Student: What chemical problem does this site on the Bradyrhizobium NIPSNAP protein pose for an antibody Fv? Here are the sequences.

Target: MAIVQFTRFKSDKPEEMIKTAKQAKAIFEKHGAEFLRLSRFHTGMWAGEFLISTRYSSWEVYGKVQEALAKDEAFTKLYANTATFAELKGRNIAVGIDL

Starting design: VH: EVQLVQSGAEVKKPGSSVKVSCKASGGTFSDYIYSWVRQAPGQGLEWMGVIYPIYGTTNYAQKFQGRVTITADESTSTAYMELSSLRSEDTAVYYCARSDSEFLAFLYWGQGTLVTVSS VL: NFMLTQPHSVSESPGKTVTISCTRSSGVIFPKYLQWYQQRPGSAPTTVIYEAYFRPSGVPDRFSGSIDSSSNSASLTISGLKTEDEADYYCQSPDDSKKYAVFGGGTKLTVL

The predicted pose of the binder on its target:
């Protein structure tokens, strides 16, 4: 059962968001995430905000990736740098439902 | 604008119960997570428990397990904390707090409710 | 479970910079799980930093957070200190299960 984490950021520096997302993608996928994807909301109350989506094949994989990120200095530095140009708006986890 | 408005101060006798309310505004009530945190005079913040209104599930700090009951009423957008078998050391200011994520980051706080337990 | 240990008090002069530490006793400190709250005398807490680094809307950029993995600690740094910054400061983290919250003991900041 797939796990997807959604993280929303507000920023007026899209180039920095893209640069950060590229580096984050490499780190998350190295540790076992199926993918990291960057999107930007086009409409609605969050229009203009950035969305980082990360997908995991199971809760076990999700947990192992989070543990690995906690020990990854490259991730820690990347996340600290993100706070200099972006505002974290929210984070949610969705559990996939097989159709 | 997010607001958490709590019920007024209460004076209680030992052995009784108190029920504090926390009326929330700003967004859909059951989309968020509500915790109760207390602070005895001159002391730090002490987390008591949480409710997830969408599922009705709760988690309580071990210290309060068996004495605390946290409930929610979506129709009035109100969370409640009831503490039973009150003792003098339960004298504290009781805060409700809202989290927008399941990681218990308390982004919004109520004004606090003083509960005094005295003979 | 774990404890979050803060210094009991810190003080510094207006215009200067202060740093308040928060050390996790066991397990690994992780930025996504670390918050800082300010509580002025007689007032409810307010959030000044969440997820170690991020400021809620309306919090001045002179408030910042950091993590030191080698000491398993977080820090709240307040630059350009103002008298209104005089308050108690608490760090907080969910536990590893994400079901319970843990507060630090609090730090009283005095602005001389």
């Amino acid at each position: 059962m797939a796990i997807v984490q959604f993280t929303r950021f507000k920023s007026d520096k899209p180039e920095e968001m893209i640069k950060t997302a590229k580096q984050a993608k490499a780190i998350f996928e190295k540790h076992g995430a199926e993918f990291l994807r960057l999107s930007r909301f086009h409409t609605g109350m969050w229009a203009g905000e950035f969305l980082i989506s990360t997908r995991y094949s199971s809760w076990e994989v999700y947990g192992k990736v989070q543990e690995a990120l906690a020990k990854d200095e490259a991730f820690t530095k990347l996340y600290a740098n993100t706070a200099t140009f972006a505002e974290l708006k929210g984070r949610n986890i969705a559990v996939g439902i097989d159709l | 604008e997010v607001q958490l408005v709590q019920s007024g101060a209460e004076v209680k006798k030992p052995g009784s119960s108190v029920k504090v309310s926390c009326k929330a505004s700003g967004g859909t009530f059951s989309d968020y997570i509500y915790s109760w945190v207390r602070q005895a005079p001159g002391q730090g913040l002490e987390w008591m428990g949480v409710i997830y209104p969408i599922y009705g599930t709760t988690n309580y700090a071990q210290k309060f397990q068996g004495r605390v009951t946290i409930t929610a009423d979506e129709s009035t957008s109100t969370a409640y904390m009831e503490l039973s078998s009150l003792r003098s050391e339960d004298t504290a200011v009781y805060y409700c707090a809202r989290s927008d994520s399941e990681f218990l980051a308390f982004l919004y706080w109520g004004q606090g409710t003083l509960v005094t337990v005295s003979s | 479970n774990f404890m979050l240990t803060q210094p009991h008090s810190v003080s510094e002069s207006p215009g200067k910079t202060v740093t308040i530490s928060c050390t996790r006793s066991s397990g690994v400190i992780f930025p996504k799980y670390l918050q800082w709250y300010q509580q002025r005398p007689g007032s409810a807490p307010t959030t000044v930093i969440y997820e170690a680094y991020f400021r809620p809307s309306g919090v001045p950029d002179r408030f910042s957070g950091s993590i030191d993995s080698s000491s398993n600690s977080a820090s709240l740094t307040i630059s350009g200190l103002k008298t209104e910054d005089e308050a108690d400061y608490y760090c907080q983290s969910p536990d590893d299960s994400k079901k319970y919250a843990v507060f630090g003991g609090g730090t009283k900041l005095t602005v001389l």

Tutor: The binder has to cover nonpolar surface across helices and strands while accommodating the polar groups within it. On the target, alanines, leucines and phenylalanines lie alongside the hydroxyl of Y79 and the positive charge of R91. All structures and outcomes here are computed predictions, untested by experiment. Numbering is sequential along each chain, and each variant is made from the template, meaning the best design so far.

Student: Does light Y53->D, in CDR-L2, tend to improve or spoil binding?

Tutor: It is predicted to spoil it badly. The tyrosine rests against the target's helical residues Y79, A80 and A83, and with aspartate no reliable bound arrangement emerges. A short, charged side chain is probably a poor cover for that largely nonpolar patch. The template stays.

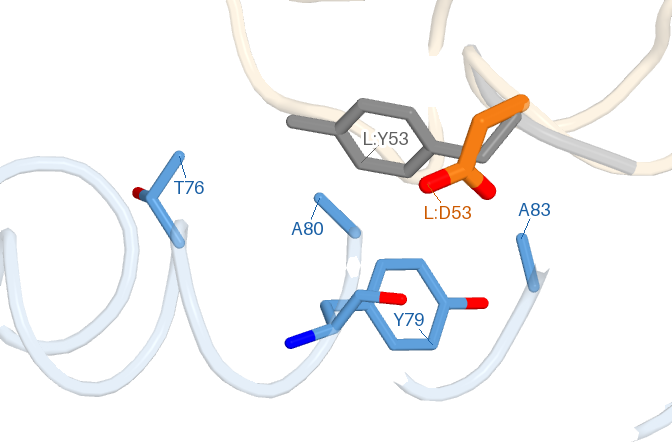
Light Y53->D is laid onto the template's pose near target Y79, A80 and A83, with the old side chain gray, the new one orange and target residues blue. Each close-up shows one of several predicted models, with close polar atoms joined by dashes; some don't hold up in repeat predictions, and the text doesn't count them.

Student: Does the Fv bind better with heavy F103->Q, in CDR-H3?

Tutor: No, predicted binding is about the same, and the replacement is not kept. Phenylalanine only grazes target Y62 and R91, and glutamine grazes R91 alone, so there seems little to lose. Light K32 gains hydrogen bonds to target Q5 and Y62, with no clear net benefit.

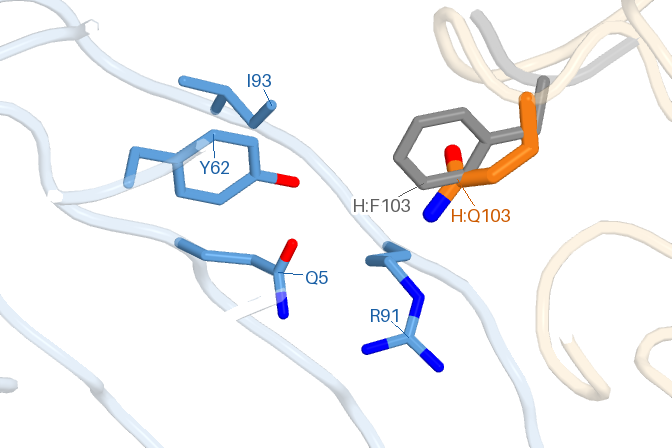
Heavy F103->Q is shown with target Q5, Y62, R91 and I93.

Student: Will light Y33->L, Y50->N, E51->Y and F54->H together let it engage more strongly?

Tutor: No, far less strongly by prediction, so the template stands. There, light Y33 brushes target Q66, and light Y50 hydrogen-bonds to the backbone of target L88. Light E51 forms a salt bridge with target R91, while light F54 lies against target F9, Y79, A83, E87 and L88. The variant has no dependable placement, and the blame cannot be divided among its replacements.

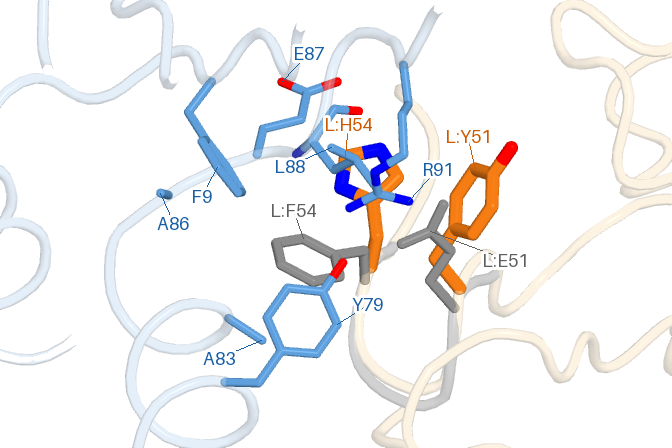
Light F54->H and E51->Y are overlaid on the template's pose near target F9, Y79, L88 and R91.

Student: Imagine a variant differing only by light E51->R. How would its affinity compare?

Tutor: Its expected affinity is much lower, and it is dropped. Besides pairing with target R91, this CDR-L2 glutamate hydrogen-bonds to target Y79 and touches L88. Arginine would put a positive charge beside another, which may be why no convincing complex forms.

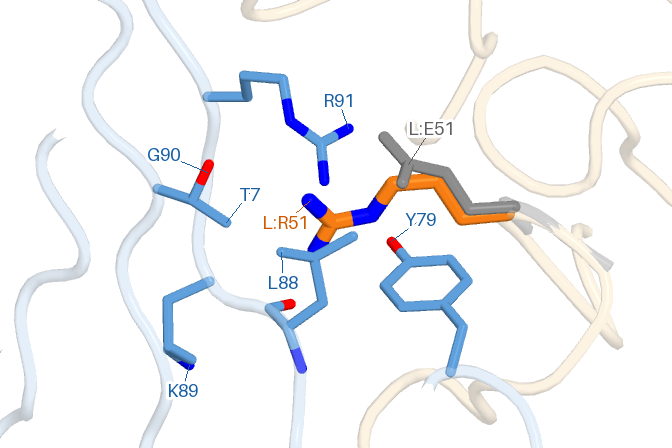
Light E51->R is overlaid on the template's pose near target Y79, L88 and R91.

Student: Does light E51->I tend to help or harm?

Tutor: It does great harm to predicted binding, so glutamate stays. Isoleucine could in principle lie against target L88, but it can neither pair with R91 nor hydrogen-bond to Y79, and the binder's position becomes uncertain. This suggests that avoiding repulsion is insufficient: the carboxylate's own interactions matter.

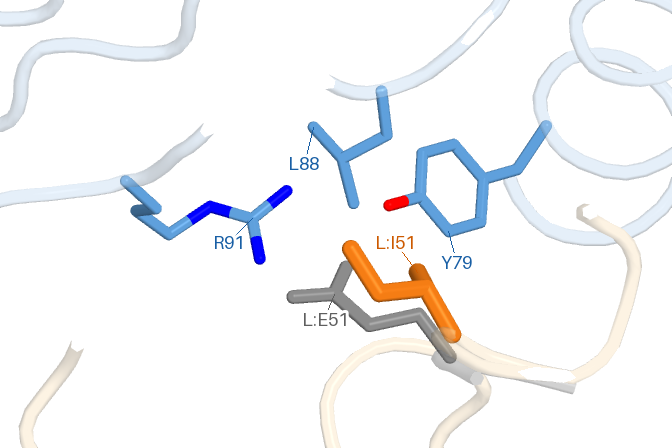
Light E51->I is overlaid on the template's pose beside target Y79, L88 and R91.

Student: Is binding better with heavy E102->I plus light F30->M, E51->K and F54->Y?

Tutor: No, it is predicted to be far worse, and none is kept. In the template, heavy E102 leans on target I93, and light F30 of CDR-L1 covers target L69, A70 and F75. The variant yields no trustworthy contacts. Losing the light E51 salt bridge could suffice, so we learn little about the rest, including the hydroxyl added to light F54.

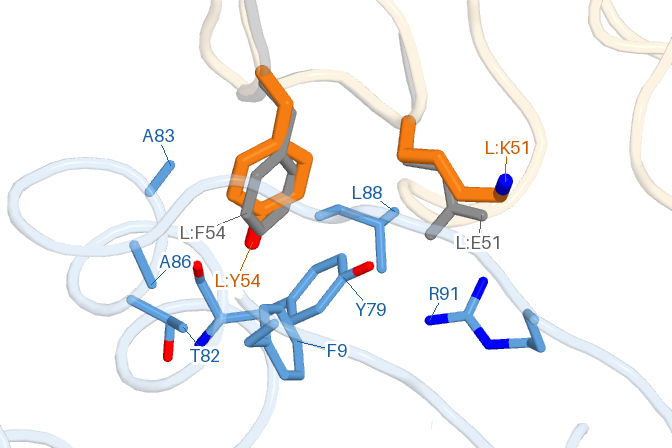
Light F54->Y and E51->K are overlaid on the template's pose near target F9, Y79, L88 and R91.

Student: Will light Y53->F let the binder engage more strongly?

Tutor: Yes, much more strongly in the prediction, and this becomes the template. The ring stays on target Y79 and A80 but gives up A83. Light F54 trades target E87 for T82, and light framework residue I67 reaches target T76. Removing the hydroxyl may make the ring easier to bury and let its neighbors settle against the helix. Together with the aspartate result, that points to a nonpolar preference here.

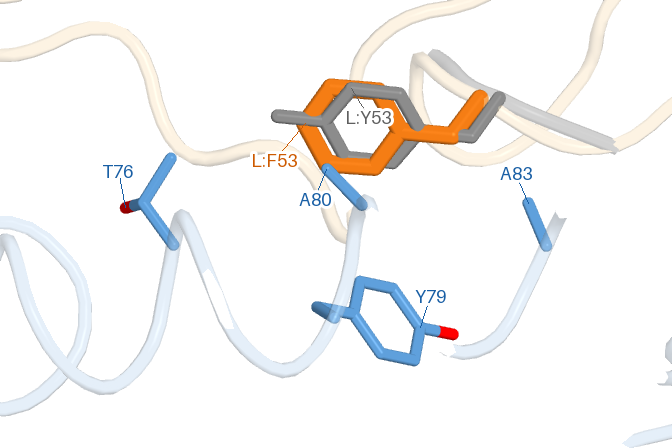
Light Y53->F is shown with target T76, Y79, A80 and A83.

Student: Suppose the only difference from this template is light K32->Q, in CDR-L1. How does affinity compare?

Tutor: Computed affinity is lower, so lysine stays. In this template it hydrogen-bonds to target Q5, Y62 and Q66, and lies against R91 despite their like charges. Glutamine touches target Y79 and R91 but makes none of those bonds. Their loss apparently outweighs any relief from repulsion in this setting.

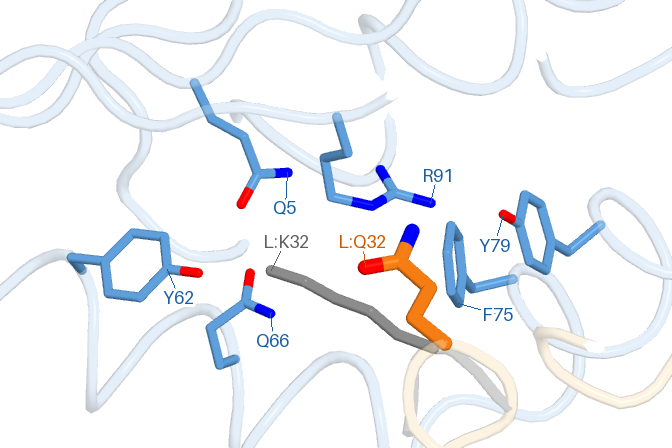
Light K32->Q is shown with target Q5, Y62, Q66, Y79 and R91.

Student: Does heavy I33->A with light V28->T, K32->L and F53->Y tend to improve or spoil binding?

Tutor: It tends to spoil predicted binding, and the template is unchanged. Heavy position 33, in CDR-H1, has no lasting contact either way. Light T28 keeps target A70 but loses K71, light L32 cannot make lysine's hydrogen bonds, and light Y53 restores the less favored hydroxyl. The last two are plausible causes, though not isolated here. Added contacts, heavy F103 with target I93 and light F54 with target E87, do not compensate.

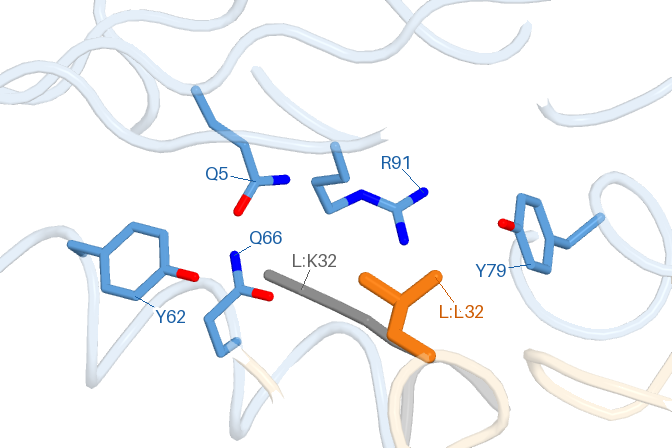
Light K32->L is shown with target Q5, Y62, Q66, Y79 and R91.

Student: Does it bind better with light Y50->V, in the framework?

Tutor: Yes, predicted binding is better, and this is the new template. Tyrosine lies against target L88 and hydrogen-bonds to its backbone, whereas valine hardly reaches it. That loss does not explain the gain. However, heavy F103 now meets target I93 and light F54 meets target A86, so a smaller side chain may let its neighbors fit more closely.

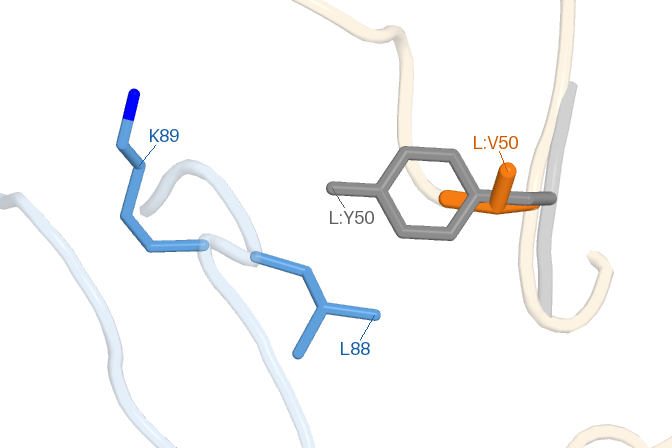
Light Y50->V is shown with target L88 and K89.

Student: Will heavy F103->K with light V28->W, K32->L and F53->T make it engage more strongly?

Tutor: No, modelled binding is far weaker, and the variant is discarded. In the template, heavy F103 covers target R91 and I93, and light V28 sits against target A70 and K71. The variant cannot be placed with confidence. Positive charge near target R91, tryptophan's bulk, and the loss of light K32's hydrogen bonds and light F53's ring could all contribute.

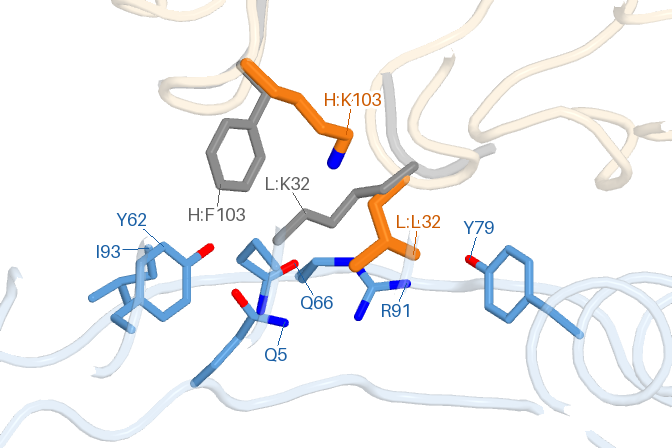
Light K32->L and heavy F103->K are shown with target Q5, Y62, Q66, R91 and I93.

Student: Picture the template with light F30->M, K32->E, E51->A and F54->E. How would its affinity compare?

Tutor: Predicted affinity is far lower, so the template holds. Alanine removes the salt bridge to target R91, and light E54 puts a charge where a ring covered target F9, Y79, T82, A83, A86 and L88. Burying a carboxylate there is probably costly. With both CDR-L1 contacts altered too, and no credible complex to inspect, the cause remains unresolved.

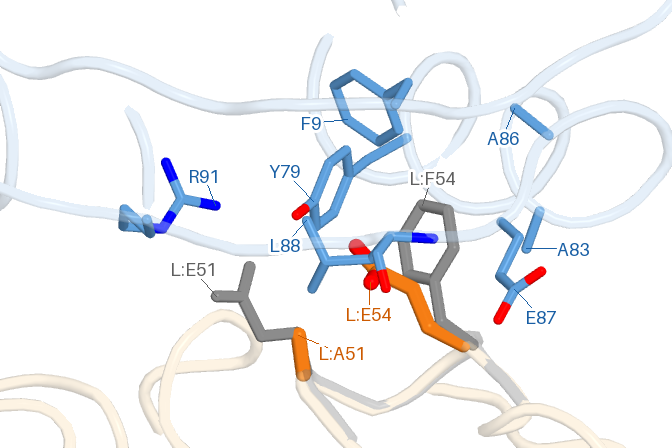
Light F54->E and E51->A are overlaid on the template's pose near target F9, Y79, L88 and R91.

Student: Do light I29->F, E51->R, F53->W and S57->M tend to help or harm?

Tutor: They are predicted to harm binding severely, and none carries forward. In the template, light I29 skims target A70, and the backbone of light S57 hydrogen-bonds to target E87. The variant has no well-defined bound position. Light E51->R was already damaging alone, so we cannot tell whether tryptophan would suit light position 53.

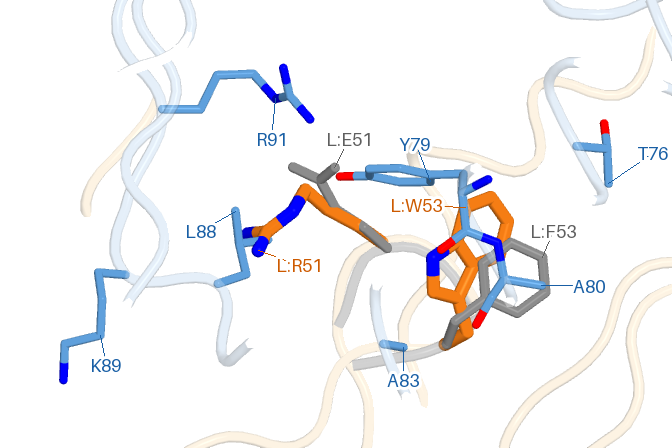
Light E51->R and F53->W are overlaid on the template's pose near target Y79, A80, L88 and R91.

Student: Is binding better with heavy F103->T plus light P31->S, K32->Q and P94->L?

Tutor: Yes, it is predicted to be better, and this becomes the template. Heavy T103 loses target I93 and only brushes R91, while heavy E102 takes up the I93 contact. Light S31 touches target Y79 as proline did, and light position 94, in CDR-L3, makes no persistent contact before or after. Light Q32 exchanges lysine's hydrogen bonds for one to target R91, and light Y33 gains one to target Q66.

Glutamine alone was unfavorable in an earlier template, where it lacked that bond to R91. Its value may therefore depend on its surroundings, but no single replacement can take the credit.

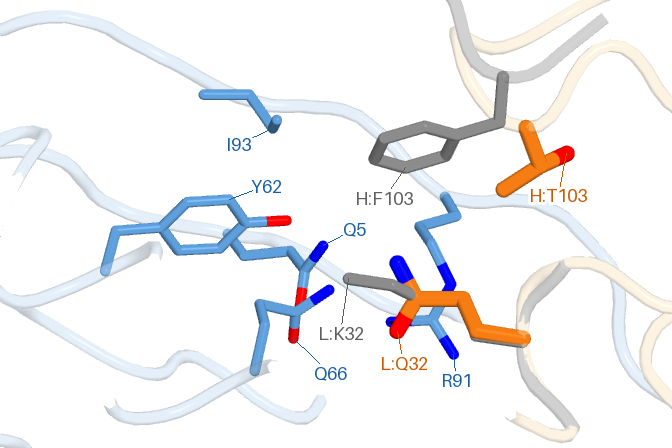
Light K32->Q and heavy F103->T are shown with target Q5, Y62, Q66, R91 and I93.

Student: Will light F30->N, Q32->D, R55->W and S57->W let it engage more strongly?

Tutor: No, far less strongly by prediction, and the template is retained. Light F30 spans target Q66, L69, A70 and F75, a patch that small, polar asparagine probably covers poorly. Aspartate might attract target R91 but has less reach than glutamine, and the tryptophans add bulk where light R55 and S57 merely skirt target E87. No reliable complex emerges to distinguish these explanations.

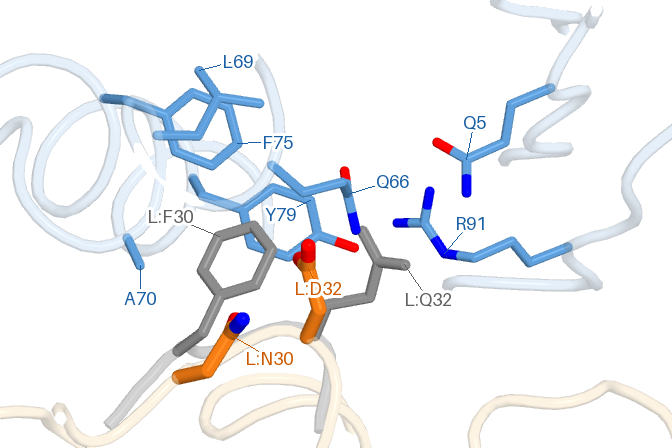
Light Q32->D and F30->N are overlaid on the template's pose near target Q66, L69, A70, F75 and R91.

Student: Which design is best overall?

Tutor: The current template, carrying heavy F103->T and light P31->S, K32->Q, Y50->V, Y53->F and P94->L. Its predicted binding is far better than the starting design's, and its interface is modelled with confidence.

Final design: VH: EVQLVQSGAEVKKPGSSVKVSCKASGGTFSDYIYSWVRQAPGQGLEWMGVIYPIYGTTNYAQKFQGRVTITADESTSTAYMELSSLRSEDTAVYYCARSDSETLAFLYWGQGTLVTVSS VL: NFMLTQPHSVSESPGKTVTISCTRSSGVIFSQYLQWYQQRPGSAPTTVIVEAFFRPSGVPDRFSGSIDSSSNSASLTISGLKTEDEADYYCQSLDDSKKYAVFGGGTKLTVL

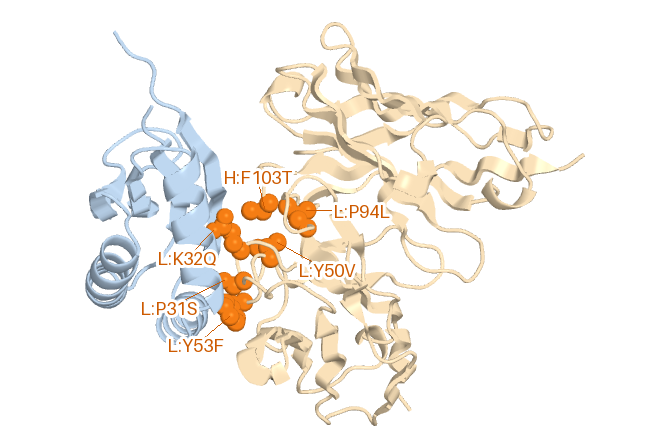
The whole final complex shows the target in pale blue, the binder in pale orange and the side chains that differ from the start as orange spheres.

Student: What does this target want from a binder?

Tutor: The predictions favor an interface carried mainly by the light chain, with a glutamate at light 51 engaging target R91 and Y79. Around it lie nonpolar rings: light F53 on target Y79 and A80, light F54 among target F9, A83 and L88, and light F30 on target L69, A70 and F75. The evidence is firmest for light E51 and F53, since the other two were only replaced in groups.

At light 32 they favor a side chain that finds hydrogen-bond partners, lysine or glutamine depending on context. At light 50 they prefer compact valine to tyrosine, while heavy 103 tolerates neutral polar residues.

Avoid positive or purely nonpolar side chains at light 51, and an acid or a ring hydroxyl at light 53. Be wary, too, of giving up the phenylalanines at light 30 and 54, since every combination that does so is predicted to bind far worse.